The target was a bacterial transcriptional regulator of the XRE family.

Target sequence: MATFGEFLRSERDKKGLNQSDFGQEVGVIMTDLSKIENGRKKFPYSNFQKLAVFLNKDIEKLKNLYVADILVEEAHKYNCSDSVFSVAESQSKYLRNKNVKQGELEL

Starting binder sequence: SEIMEAFDELLDIEEPTKRERRILEILFNTLDELRRRRERRGHHHHLSPEDQILLIIAIILIIILFAIRAAQ

In silico complex, binder last:
Amino acid sequence: MATFGEFLRSERDKKGLNQSDFGQEVGVIMTDLSKIENGRKKFPYSNFQKLAVFLNKDIEKLKNLYVADILVEEAHKYNCSDSVFSVAESQSKYLRNKNVKQGELEL
Amino acid sequence: SEIMEAFDELLDIEEPTKRERRILEILFNTLDELRRRRERRGHHHHLSPEDQILLIIAIILIIILFAIRAAQ
């Protein structure tokens, strides 16, 4: 499994593009792309649709990989064990079910 | 190291001149090729003469960029 930046570098290698040409396609200048690939800067989310189209990848999977980097960084900041991600999954399911039930009652 | 600090500073140039941008692009392409060659060799192999030349080119480009910026 790779970070989002490492994933981008791998996809760029598959296309045989340098950082300048790849950046032009996805709307990121060359120096920013270098930082993003090395984990020093976040890919601009506003450009996510361009990225998904250019890579011909499922945008949902790209979003999950992008957000996973953020979650891991936050968990490491507080020295959480990996079980924190199981807790987060349970909380997410609880909130989705609560919102669906609330919407049904309002009808 | 001083070289890594120098490279990091070059990444933060916000408005590079046309000349600086061209040199940065050559530098990034050179580093990209060094990375690809390293991945083919594995981590513990000795550098080939071609790898050594690419490394020297990258160092020279870094020095040139710093010299250009110091002259401004």

All structures were predicted, and every binding outcome was computed from their interfaces rather than measured.

Round 1 introduced Leu65→Val into the starting binder, and predicted binding was improved. Neither side chain, on the binder's third helix, made steady contact with the target. Binder Asp32 newly packed against target Gln19, but the contacts did not reveal how a distant mutation helped. This variant became the template.

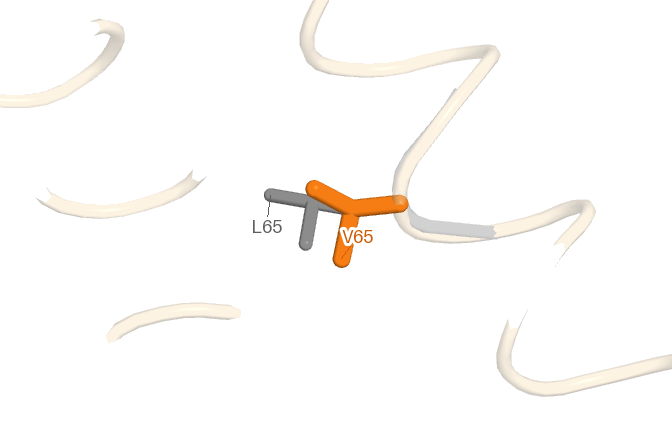
Leu65→Val, with the old binder overlaid on the new pose, the old side chain gray and the new one orange; target residues, blue in the close-ups, are too distant to appear here. The close-ups each come from a single predicted structure, whose polar contacts are dashed; some don't hold up in repeat predictions, and the text doesn't count them.

In round 2, Asp12→Val + Phe28→Leu scored below the template. On the binder's first helix, Asp12 had formed a salt bridge with target Arg40, whereas valine only grazed target Lys35. On the second, Phe28 had covered target Met30, Thr31 and Ser34, but leucine reached only Met30. The binder shifted, and its Leu11 exchanged packing on target Asn38 and Arg40 for Thr31. Either the lost charge or the lost ring could have been responsible.

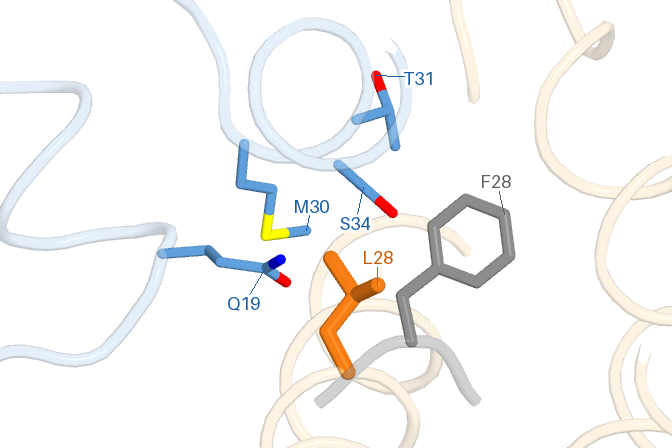
Phe28→Leu, with target Gln19, Met30, Thr31 and Ser34.

Phe28→Glu, tried alone in round 3, was predicted to be severely damaging. The binder could no longer be placed reliably on the target. A carboxylate is costly to bury and was probably a poor substitute for a broad, nonpolar ring lying against target Met30 and its neighbors.

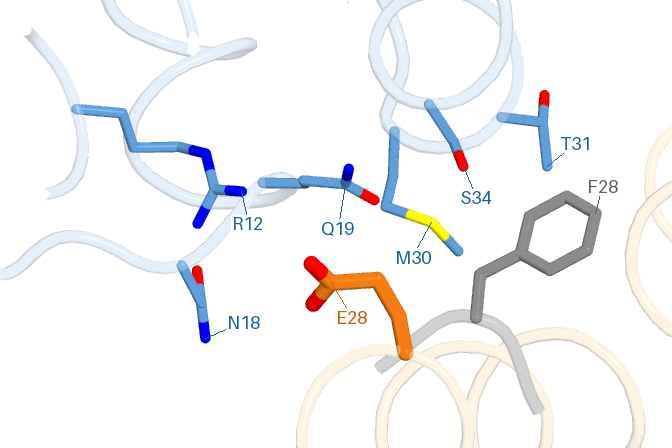
Phe28→Glu, with target Arg12, Asn18, Gln19, Met30, Thr31 and Ser34.

Round 4 combined Phe7→Leu + Glu25→Asp, and predicted binding was greatly reduced. On the first helix, leucine lost the packing of Phe7 against target Asn38. On the second, the shorter aspartate merely brushed target Ser20 and Met30, where Glu25 had rested on Met30. Binder Leu11 also lost target Asn38 and Arg40, and binder Asp12 its salt bridge, suggesting that the first helix had loosened.

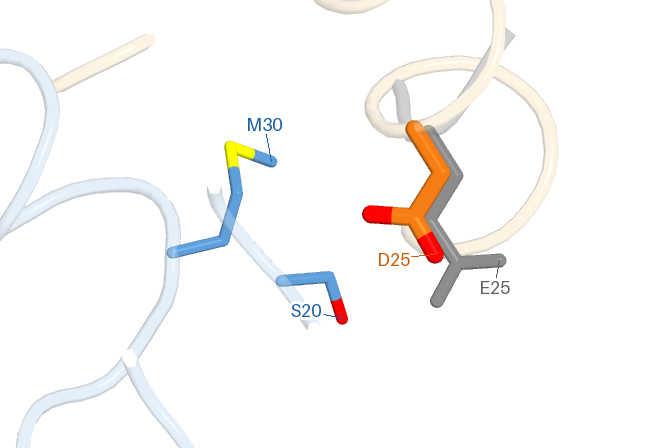
Glu25→Asp, with the old binder overlaid on the new pose, beside target Ser20 and Met30.

The round 5 pair, Glu14→Asn + Leu24→Asn, was far inferior by the score. No dependable pose emerged, although binder Glu14, in a loop, had only skimmed target Lys35, and Leu24, on the second helix, had only skimmed target Thr31. Such faint contacts did not explain the result. Asparagine favors helices less than leucine does, so the binder's own fold may have suffered.

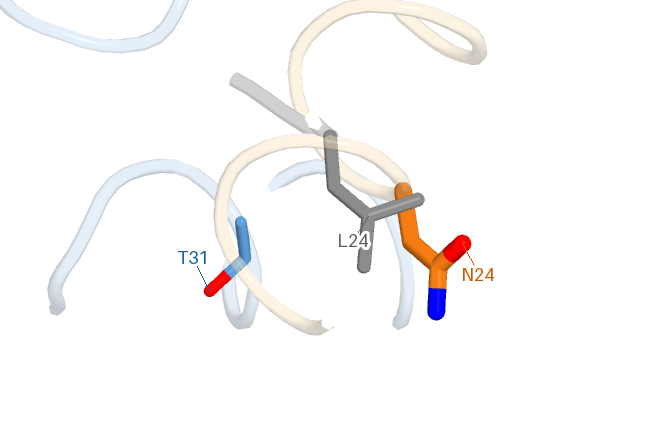
Leu24→Asn, with the variant overlaid on the template's pose, beside target Thr31.

Round 6 tested Asp32→Glu, which was predicted to impair binding severely. From the binder's second helix, Asp32 had formed a salt bridge with target Arg12 and packed against Gln19, close to the like charge of target Glu37. Glutamate preserved the charge, yet the pose became uncertain. One extra methylene may have put the carboxylate out of position.

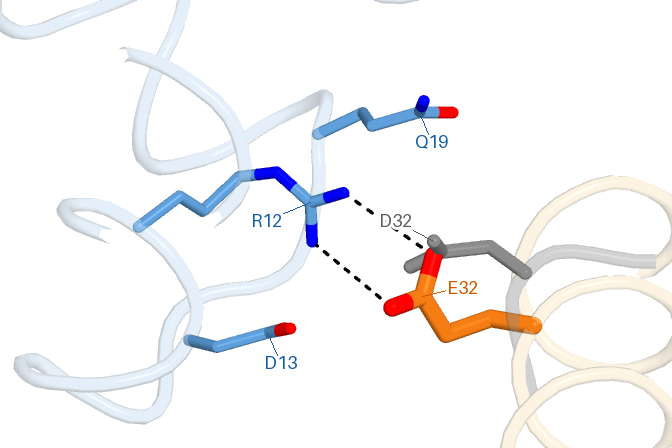
Asp32→Glu, with target Arg12, Asp13 and Gln19.

With Leu11→Phe + Phe28→Tyr in round 7, predicted binding was reduced. Binder Leu11 had nestled against target Ser34, Lys35, Asn38 and Arg40, but phenylalanine kept no steady contact. Tyr28 retained the partners of the original ring. The pose shifted, and binder Asp8 and Asp12 both left target Arg40 for Lys35. Excess bulk at position 11 was a plausible cause, though the tyrosine could not be cleared.

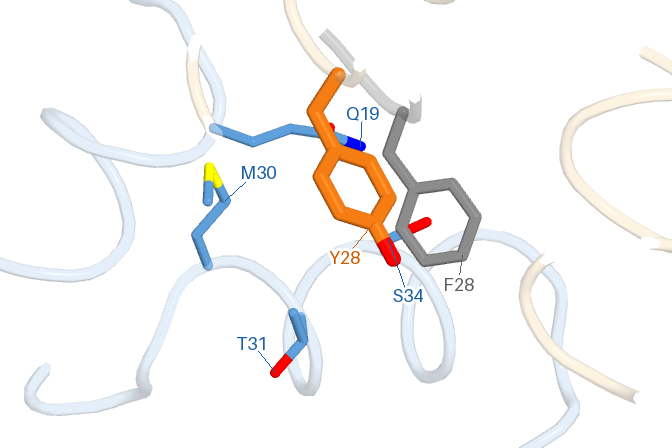
Phe28→Tyr, with target Gln19, Met30, Thr31 and Ser34.

In round 8, Leu11→Tyr + Arg35→Lys scored far below the template. The model gave no trustworthy pose. A ring had again replaced binder Leu11, consistent with a site too tight for aromatics. However, Arg35 on the second helix had packed against target Arg9 and formed a salt bridge with target Asp13, which the shorter lysine might have reproduced poorly.

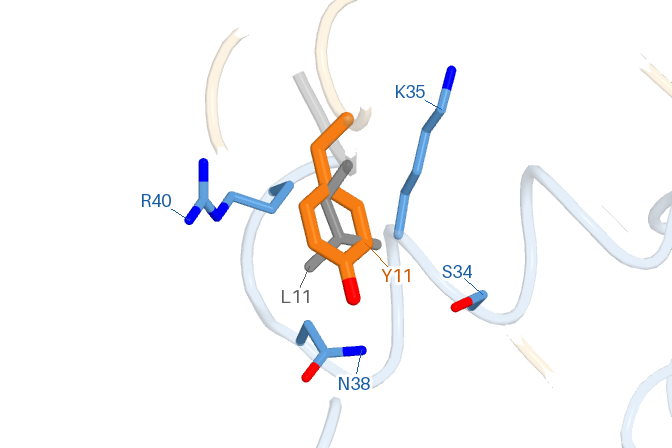
Leu11→Tyr, with target Ser34, Lys35, Asn38 and Arg40.

Round 9 brought Phe7→Glu + Asn29→Met, a combination inferior by the score. Glutamate hardly reached target Asn38, on which binder Phe7 had packed. On the second helix, methionine packed against target Met30, where Asn29 had made only glancing contact with Met30 and Asn18. The new nonpolar contact may not have repaid the loss of the ring.

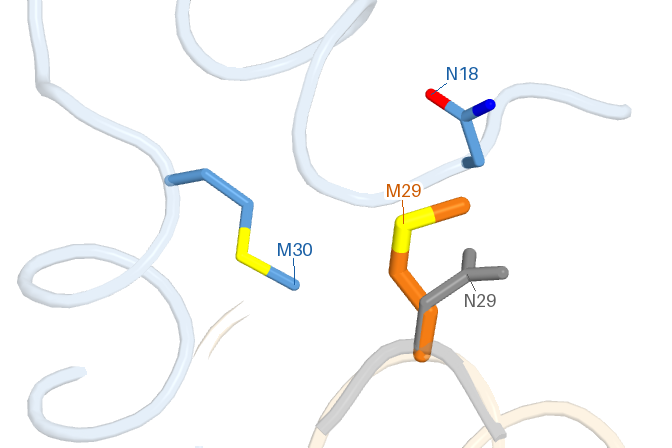
Asn29→Met, with target Asn18 and Met30.

Glu39→Lys + Leu61→Ala, in round 10, was predicted to be advantageous. Glu39, on the binder's second helix, had sat near the like charge of target Asp13, and lysine turned that repulsion into a salt bridge. Position 61, on the third helix, had no steady target contact before or after. The charge reversal was the likelier explanation, although it was not tested alone. Both mutations entered the template.

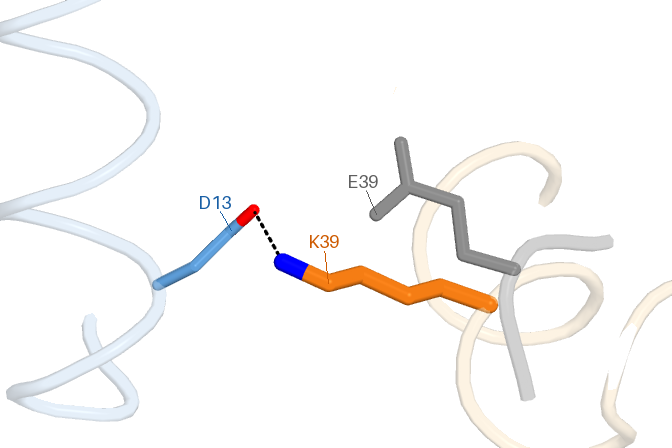
Glu39→Lys, with target Asp13.

Round 11 tried Glu25→Ile, and predicted binding was sharply reduced. Isoleucine still packed against target Met30 and added Ser20, so the contacts did not account for the decline. This partly polar site may suit a long, flexible, polar side chain better than a short or branched one.

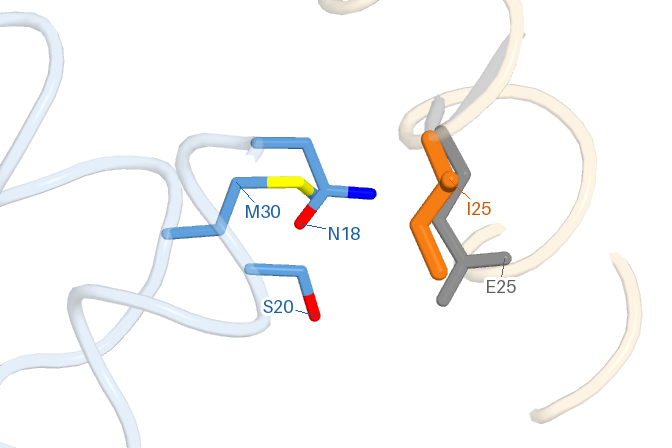
Glu25→Ile, with the old binder overlaid on the new pose, beside target Asn18, Ser20 and Met30.

The round 12 mutation, Asp32→Phe, was predicted to be highly damaging. The binder's placement became unreliable. Phenylalanine could not pair with target Arg12 and brought a large ring into charged surroundings. Together with the glutamate result, this suggested that the site needed a short side chain, probably an acidic one.

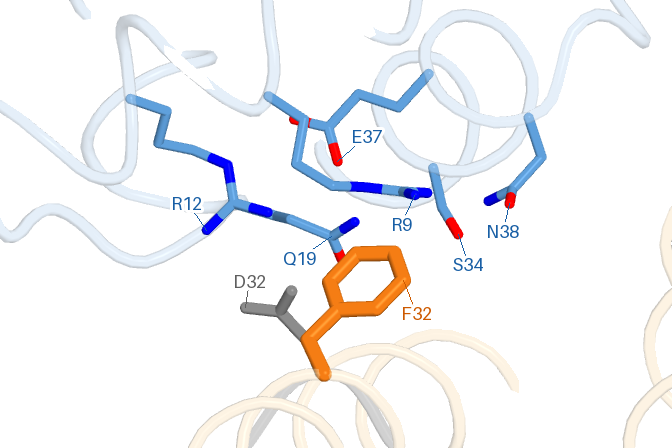
Asp32→Phe, with the variant overlaid on the template's pose, beside target Arg9, Arg12, Gln19, Ser34, Glu37 and Asn38.

In round 13, Glu2→Ile + Arg21→His scored above the template. Binder Arg21, early in the second helix, had scarcely reached target Ile29 and Thr31. Histidine both packed against Thr31 and formed a hydrogen bond with it, as a compact polar ring can. Position 2, on the first helix, stayed clear of the interface. Histidine therefore seemed the likelier contributor, and both mutations were carried forward.

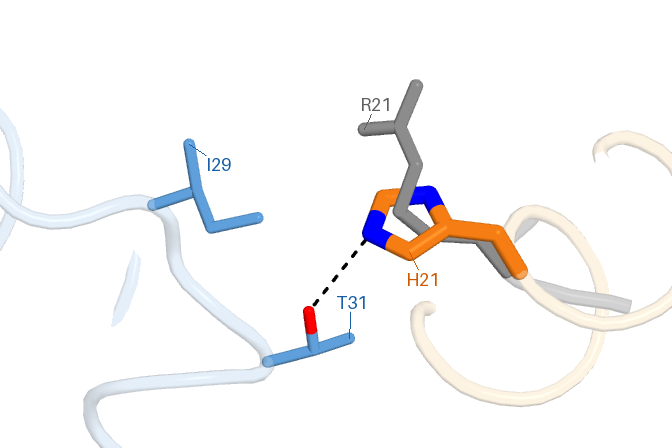
Arg21→His, with target Ile29 and Thr31.

Round 14 paired Glu25→Asp + Arg35→Phe and was predicted to impair binding greatly. No convincing pose remained. Binder Glu25, now packed against target Met30 and Thr31, was shortened, while phenylalanine at position 35 could not form the salt bridge with target Asp13. Removing a positive charge from beside target Arg9 and Arg12 evidently did not rescue the pair.

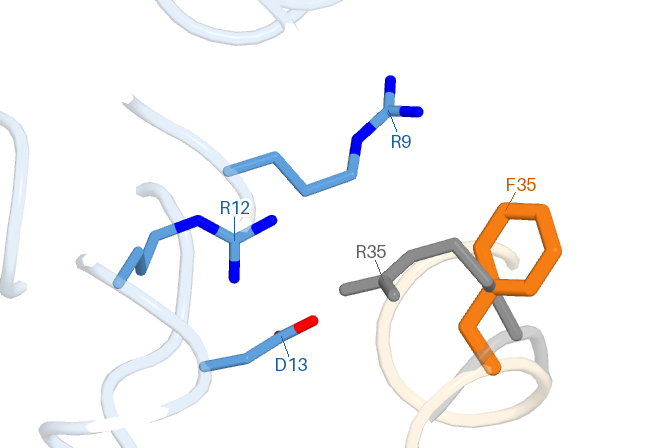
Arg35→Phe, with the variant overlaid on the template's pose, beside target Arg9, Arg12 and Asp13.

Lys18→Pro + Arg19→Glu, in round 15, was far inferior by the score. Neither binder position, at the start of the second helix, contacted the target steadily before or after. Farther along that helix, Arg36 lost its packing against target Asn18. The contacts explained little, but altered backbone geometry or charge may have acted indirectly.

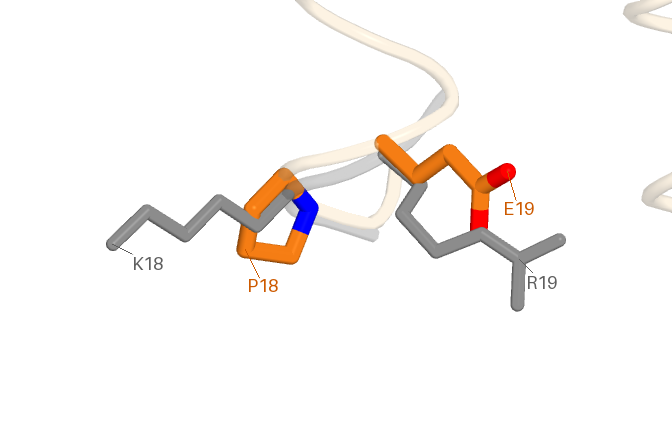
Lys18→Pro + Arg19→Glu, with no target residue near enough to be drawn.

For His21→Gln + Phe28→Tyr in round 16, predicted binding was greatly reduced. Glutamine kept the hydrogen bond and packing with target Thr31, and tyrosine still covered target Met30, Thr31 and Ser34. Only the contact between binder Arg36 and target Asn18 disappeared, leaving so large a decline unexplained. Keeping the same partners did not guarantee the same predicted fit.

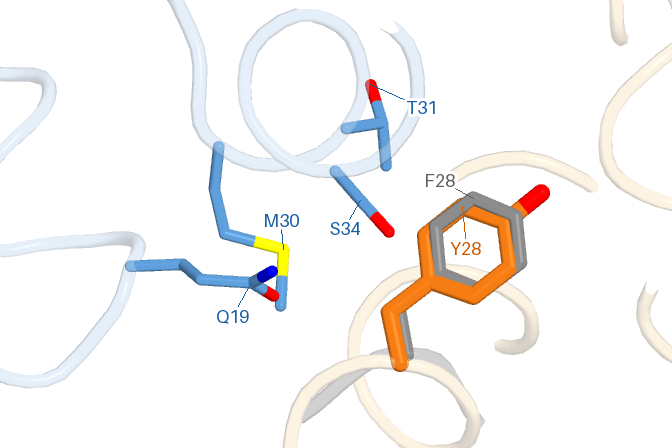
Phe28→Tyr, with target Gln19, Met30, Thr31 and Ser34.

The best design was the round 13 template, carrying Glu2→Ile + Arg21→His + Glu39→Lys + Leu61→Ala + Leu65→Val. It scored far above the starting binder, and its interface was predicted with confidence.

Final binder sequence: SIIMEAFDELLDIEEPTKREHRILEILFNTLDELRRRRKRRGHHHHLSPEDQILLIIAIIAIIIVFAIRAAQ

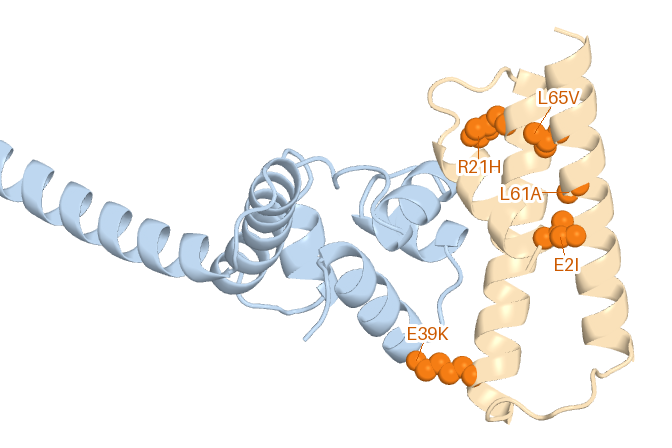
The final complex, with the target pale blue, the binder pale orange and the side chains that differ from the start as orange spheres.

Against this target, the predictions favored an interface carried by the binder's first two helices. On the first, they favored the ring of Phe7 against target Asn38, the aliphatic Leu11 against target Lys35, Asn38 and Arg40, and acidic Asp8 and Asp12 paired with target Arg40. On the second, they favored polar His21 at target Thr31, long-chained Glu25 beside target Met30 and Thr31, and nonpolar Phe28 across target Met30, Thr31 and Ser34. Farther along, they favored the short acid Asp32 at target Arg12, with basic Arg35 and Lys39 facing target Asp13.

The clearest things to avoid, each tested alone, were glutamate at binder position 28, isoleucine at 25 and a larger residue at 32. Evidence from paired mutations also argued against aromatics at binder position 11, aspartate at 25, an acid at 39, and replacing Phe7 or Arg35. Side-chain size and shape appeared to matter as much as charge, so even conservative substitutions called for caution.